Mutations in a minibinder against a biliverdin-producing heme oxygenase

The target is the biliverdin-producing heme oxygenase of Rhodospirillales bacterium YIM 152171.

Target sequence: MRERLRRSTATLHRRAEAAMALESRLASPESYRLLLCRLLGLHRPLETAMPRIGWSGTGIDIPARRKCGWLEADLRDLGTGEAALAAIPSCPFLPRLESAAAGLGALYVSEGASLGGRIVLRQASQRLGIDARHGGRFFASYGPDTGPMWRACVTALDTLDCRSPAADEAQAAAEAMFVAFETWLSMPRAS

Starting binder sequence: MLAFFLFWYFIDELYDAAERNPEARELYRQLADMLDDDDLFDDDDQTSRLFDRAYRLVERLEND

This is the structural model for those sequences.
């Protein structure tokens, strides 16, 4: 299943990466703070949907994968007041995630960035003076657990029969998640 | 290389290419060893060089 998703989303990975616009986002403390606002706008609706999925038998611990707390703490470190934090817009076009297969497809996208986040943190630290305890919690990801957390996602995905309707659901969710991330990160009005 | 979404993608491409491409096999081995070591980001220059090589190789493999 992992190979199927990687092949079907190859172009979408690159499009979402371009939409991150990391060189400009890391150019100043304010552009970095706005990137975190955009990412919170993606993760809030995602993390509202994820606990509603039936994860039994997948081996996925959804509470352990929450990132909104990290983003909110980072934004507070960077001077975002509570009223502004509560008012940060959420992405309105995430795919509906009604099955474990669709949920796993969405996790492929959101968790597939965990290693890249740690690379972003190193650059943000060098350019902006942030770190894993001040402004950099989200990008620090799971720290030394980043590999194990990704392997658990891939293991769960690989239990899906690649010729089943479940595989089609996982692929559609992964593709729709990448499109949502690209579209949301590219929109100037979400600033 | 500065990227957010591409690193697990590159590692998977290197893994799939490892049987037929000796450079992909060696890069995958080095990246996997670094990922198993909790200190994989202690050497910024080595980590950055490995990911830059991985990016360039994956770009070549996808253009073939």
């Amino acid at each position: 299943m992992r190979e199927r998703l990687r092949r079907s989303t190859a172009t979408l990975h690159r499009r979402a990466e371009a939409a991150m616009a990391l060189e400009s986002r890391l150019a100043s403390p304010e552009s970095y703070r706005l990137l975190l606002c955009r990412l919170l706008g993606l993760h809030r609706p995602l993390e509202t949907a994820m606990p509603r999925i039936g994860w039994s038998g997948t081996g996925i611990d959804i509470p352990a994968r929450r990132k909104c707390g990290w983003l909110e703490a980072d934004l507070r470190d960077l001077g975002t007041g509570e009223a502004a934090l509560a008012a940060i817009p959420s992405c309105p076009f995430l795919p509906r995630l009604e099955s474990a297969a669709a949920g796993l497809g969405a996790l492929y996208v959101s968790e597939g960035a965990s290693l890249g986040g740690r690379i972003v943190l190193r650059q943000a630290s060098q350019r902006l003076g942030i770190d894993a305890r001040h402004g950099g919690r989200f990008f620090a990801s799971y720290g030394p657990d980043t590999g194990p957390m990704w392997r658990a996602c891939v293991t769960a995905l690989d239990t899906l029969d690649c010729r089943s309707p479940a595989a089609d659901e996982a692929q559609a969710a992964a593709e729709a998640m990448f499109v949502a991330f690209e579209t949301w990160l590219s929109m100037p009005r979400a600033s | 290389m500065l990227a957010f979404f591409l690193f697990w993608y590159f590692i998977d491409e290197l893994y799939d290419a490892a049987e037929r491409n000796p450079e992909a096999r060696e890069l995958y081995r080095q990246l996997a060893d670094m990922l198993d070591d909790d200190d994989l980001f202690d050497d910024d220059d080595q980590t950055s060089r490995l990911f830059d090589r991985a990016y360039r190789l994956v770009e070549r493999l996808e253009n073939d």

All structures and effects described here come from a computational model and, however plausible, have not been verified by experiment.

Step 1 makes the binder mutation E13D, and predicted affinity falls sharply. E13, in the first helix, forms a salt bridge with target R6, whereas the variant has no reliable binding pose. Aspartate keeps the charge but is one carbon shorter, so reach may matter here. The starting sequence remains the working design.

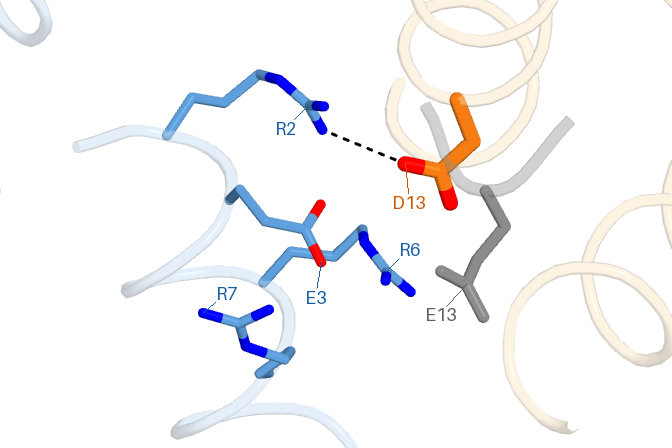
E13D near target R2, E3, R6 and R7, with the old side chain in gray, the new one in orange and target residues in blue. These views use one predicted model apiece and draw its polar contacts as dashes; the text goes by what most predictions agree on, which may be fewer bonds.

Step 2 combines Y15H and L35V and is predicted to be beneficial. Y15, in the first helix, has no stable target contact, while histidine grazes target R2. In the second helix, valine preserves the leucine's hydrophobic contact with target L115, and neighboring D36 gains a salt bridge with target R151. Neither mutation can be credited alone, and both enter the working design.

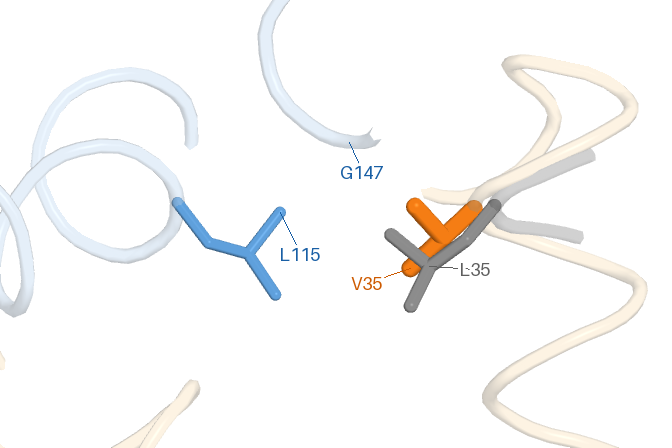
L35V beside target L115 and G147.

In step 3, W8F is predicted to weaken binding greatly. W8, in the first helix, lies against target G112, L115, T146, G147 and W150 and hydrogen-bonds to S114. Phenylalanine is smaller and cannot donate that bond, which may matter in this particular background. The model cannot place the variant with confidence, and W8 stays.

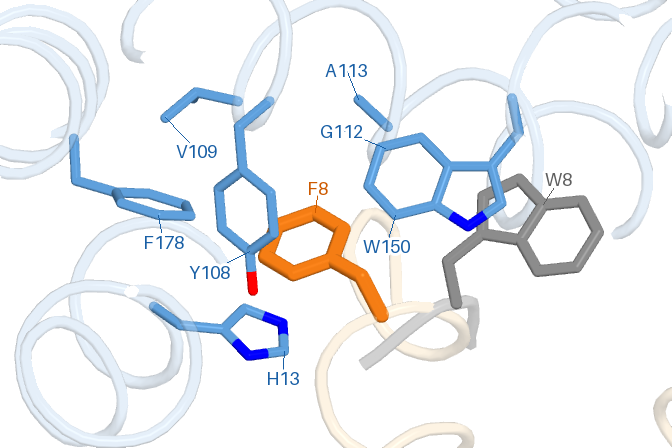
W8F among target H13, Y108, V109, G112, A113, W150 and F178.

Step 4 introduces A3G, F4P and R29E, and predicted affinity increases. Glycine replaces the alanine's packing against target E17 with a backbone hydrogen bond. Proline keeps the phenylalanine's contacts with target M20 and V120 and adds G116, but gives up the others, including F138, F139 and a hydrogen bond to E17. Binder M1 takes over target L22 and Q123 from L2 and also meets E23. Position 29 has no lasting contact either way. A flexible glycine followed by a helix-starting proline may seat the N-terminus better, though the effects are not separated. All three are carried forward.

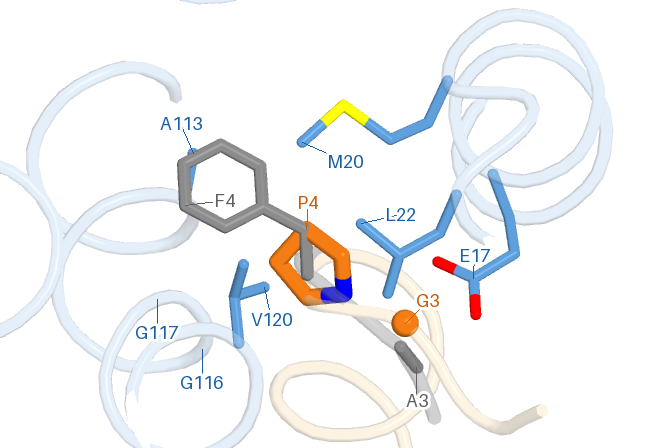
F4P and A3G with target E17, M20, L22, A113, G116, G117 and V120.

Step 5, with P4L, F5L and D36S, is predicted to be strongly deleterious. No dependable pose remains. Binder F5 had sat among target H13, A16, E17, A113, F178 and F181, a largely nonpolar pocket that leucine may fill poorly. However, P4 is lost too, as is the charge of D36, by now only loosely near target R118, P144 and G147, so the cause is unresolved. The set is discarded.

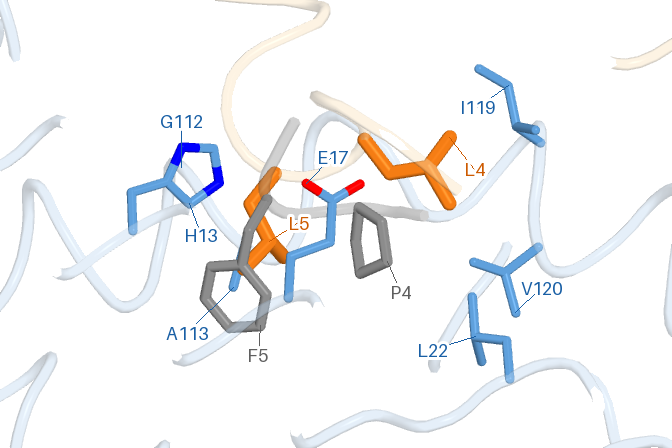
F5L and P4L with target H13, E17, L22, G112, A113, I119 and V120.

In step 6, Y28M lowers predicted affinity substantially and is dropped. Y28, in the second helix, only brushes target R151, and methionine makes no persistent contact. Binder F51 replaces L2 against target I119. These small changes do not explain so large a loss.

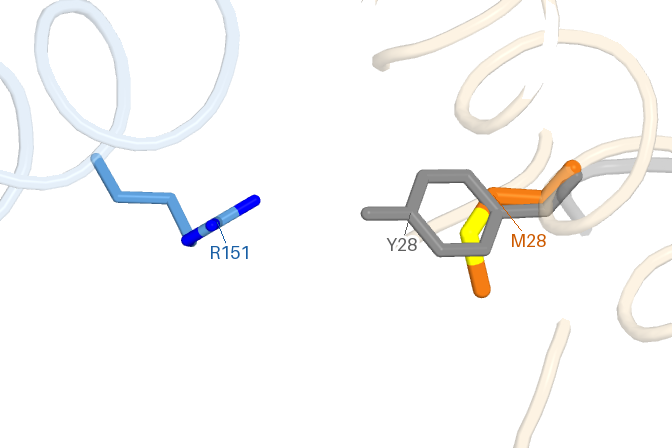
Y28M near target R151.

Step 7 tests Y28R, which is far inferior to the working design by the computed score. Arginine also finds no stable partner. The same exchange at target I119 occurs, and binder D12 gains a backbone hydrogen bond to target R6. Both replacements remove an aromatic ring, so the tyrosine may support the binder's own fold. Y28 is retained.

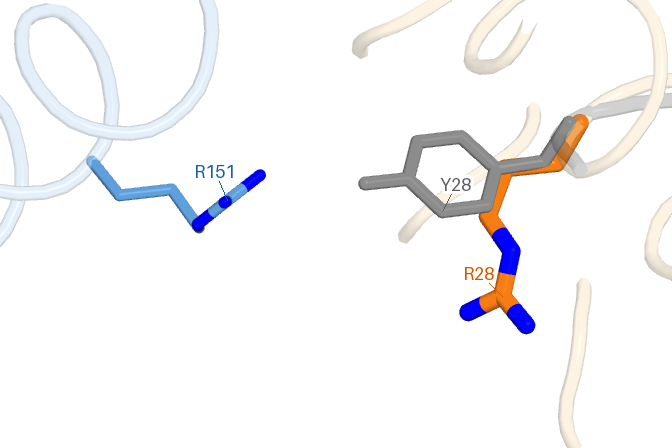
Y28R near target R151.

With W8K, D12Q and D44L in step 8, predicted affinity decreases steeply. W8 by now rests against target H13, Y108, V109, G112, W150 and F178, an aromatic-rich site probably ill suited to a charged lysine. Glutamine cannot keep the salt bridges from D12 to target R2 and R6, nor can leucine's side chain replace the hydrogen bond from loop residue D44 to target Q126. Any of these could account for the lack of a credible pose, and none is kept.

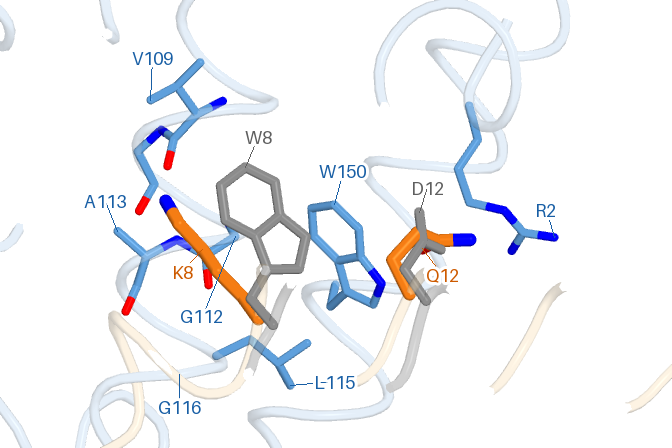
W8K and D12Q, overlaid on the earlier design's pose, with target R2, V109, S110, G112, A113, L115, G116 and W150.

Step 9 brings F5H, D12L and D44F, which together are predicted to weaken binding severely. The variant's placement is again uncertain. Histidine is smaller and more polar than the pocket-filling F5, and hydrophobic residues replace two aspartates that had polar partners on the target. The three effects cannot be disentangled, and the working design is unchanged.

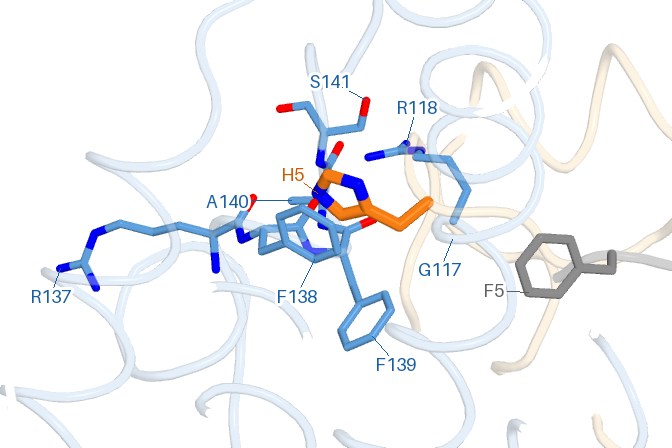
F5H, overlaid on the earlier design's pose, with target G117, R118, R137, F138, F139, A140 and S141.

Predicted affinity rises with D12E in step 10. Aspartate forms salt bridges with target R2 and R6. Glutamate keeps the bridge to R2, still lies against R6, and now touches and hydrogen-bonds to target W150. Binder I11, H15 and D16 also gain packing against target L115, R2 and E3, respectively. The extra carbon probably lets the acid reach a new partner while staying near the arginines. E12 joins the working design.

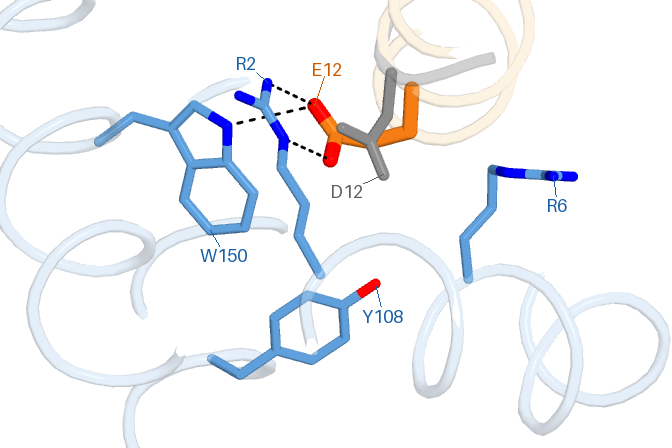
D12E with target R2, R6, Y108 and W150.

In step 11, F5T is predicted to be highly deleterious, and no trustworthy pose is found. Small, polar threonine presumably leaves empty the space that the phenyl ring occupies beside target A113, F178 and F181. F5 stays.

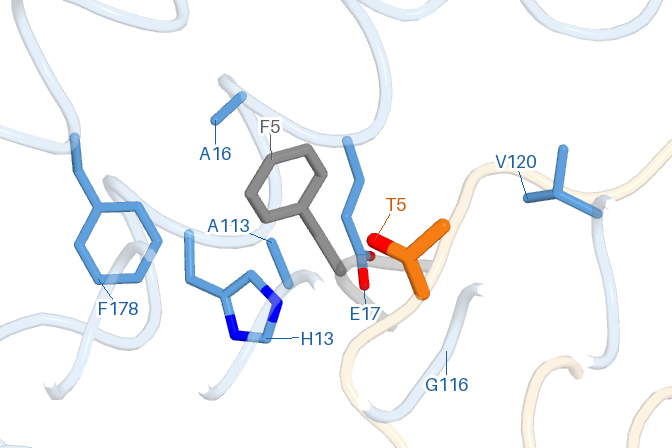
F5T with target H13, A16, E17, A113, G116, V120 and F178.

Step 12 makes V35A, and predicted affinity falls markedly. Alanine retains the backbone hydrogen bond to target R118 but loses the valine's contacts with target L115 and T146. Elsewhere, binder E13 loses packing against target R6, while F5 and F51 gain it against target M20 and I119. Leucine and valine both reach L115, so alanine is probably too small. V35 is kept.

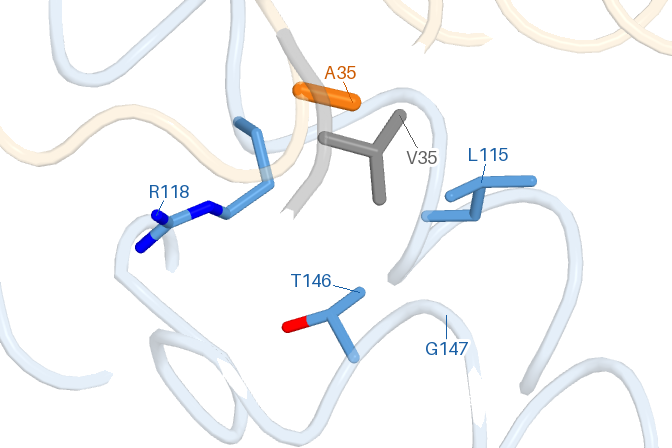
V35A with target L115, R118, T146 and G147.

F5Y, in step 13, is predicted to weaken binding drastically and is rejected. Adding just a hydroxyl to the ring leaves the model without a settled pose. Together with the threonine result, this suggests that the pocket around binder F5 is selective for both size and nonpolar character.

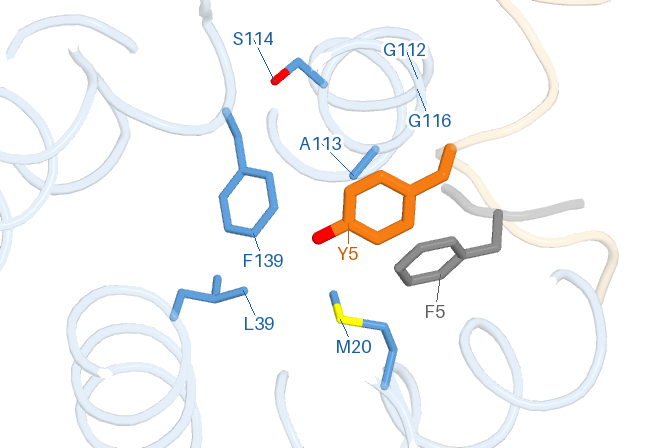
F5Y with target M20, L39, G112, A113, S114, G116 and F139.

Step 14 combines W8F, D16A and F41Y and is predicted to be beneficial. F8 keeps the tryptophan's contacts with target H13, Y108, V109, G112, W150 and F178, while binder F7 picks up L115, the one it loses. A16 gives up a salt bridge with target R6 but still touches it, and removes a likely repulsion from target E3. In the loop, Y41 only skims target R122, to which F41 made a backbone hydrogen bond. W8F alone fared badly in step 3, when W8 sat differently and bonded to target S114. The changed seating or the accompanying mutations may explain the reversal. All three pass into the working design.

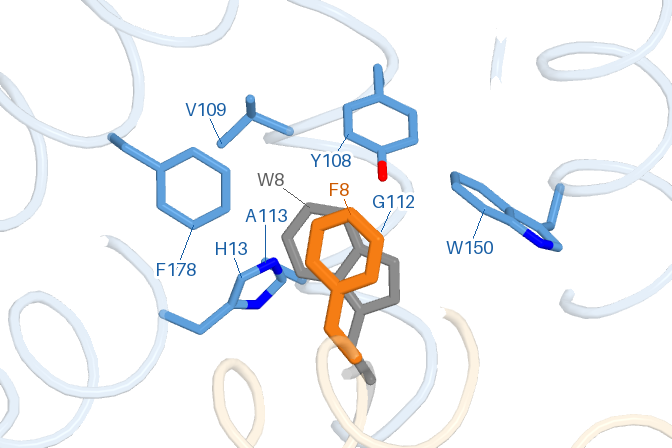
W8F with target H13, Y108, V109, G112, A113, W150 and F178.

In step 15, E13P with Y41K causes a large decrease in predicted affinity, and the pose becomes unreliable. Proline removes the salt bridge with target R6 and probably distorts the first helix. Lysine also puts a positive charge near target R122, which Y41 had scarcely contacted. Neither is adopted.

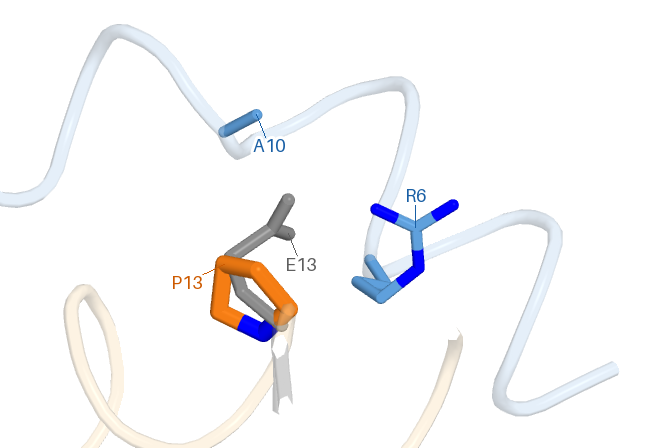
E13P, overlaid on the earlier design's pose, with target R6 and A10.

Step 16, with D38G and R60E, is predicted to be neutral. Loop residue D38 loses its salt bridge with target R118, leaving glycine in marginal contact. Position 60, in the third helix, stays off the interface. The bridge seems dispensable, but with no clear gain the working design stands.

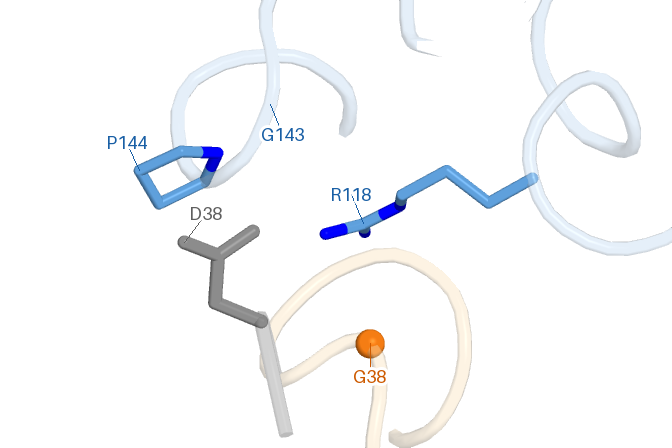
D38G with target R118, G143 and P144.

Step 17 applies L2V, D38G and R56K, and predicted affinity is essentially unchanged. Valine, like leucine, only grazes target E17 and I119, and position 56 has no steady contact before or after. The bridge to target R118 is again lost at little apparent cost. These mutations are not carried forward.

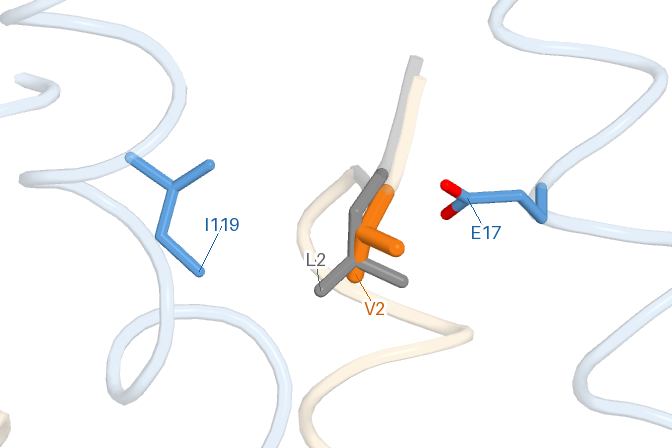
L2V near target E17 and I119.

The best design overall comes from step 14 and carries A3G, F4P, W8F, D12E, Y15H, D16A, R29E, L35V and F41Y. Its interface is modelled with confidence, and its predicted affinity is far above that of the start.

Final binder sequence: MLGPFLFFYFIEELHAAAERNPEARELYEQLADMVDDDDLYDDDDQTSRLFDRAYRLVERLEND

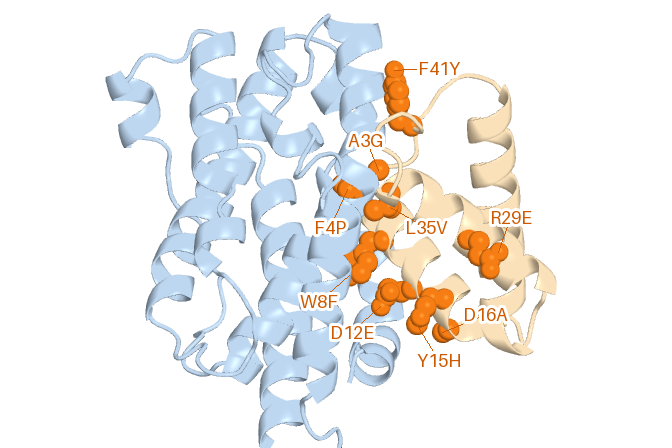
The whole final complex, with the target in pale blue, the binder in pale orange and side chains that differ from the start as orange spheres.

The predictions favor a binder whose first helix presents nonpolar rings and well-placed acids. Position 5 prefers phenylalanine, facing target A16, M20, A113, F178 and F181. Position 8 suits an aromatic ring near target Y108, W150 and F178, with the choice of phenylalanine or tryptophan depending on context. Glutamate is favored over aspartate at positions 12 and 13, opposite target R2 and R6. Binder G3 and P4 fit beside target E17 and M20, though they were introduced only as part of a set. Position 35 needs a hydrophobic side chain larger than alanine against target L115, and Y28 is best kept despite its minimal contact. The predictions disfavor small or polar residues at position 5, shortening E13, and probably charge at position 8 or proline in the middle of the first helix. Binder positions 2, 38, 56 and 60 appear tolerant of the changes tried.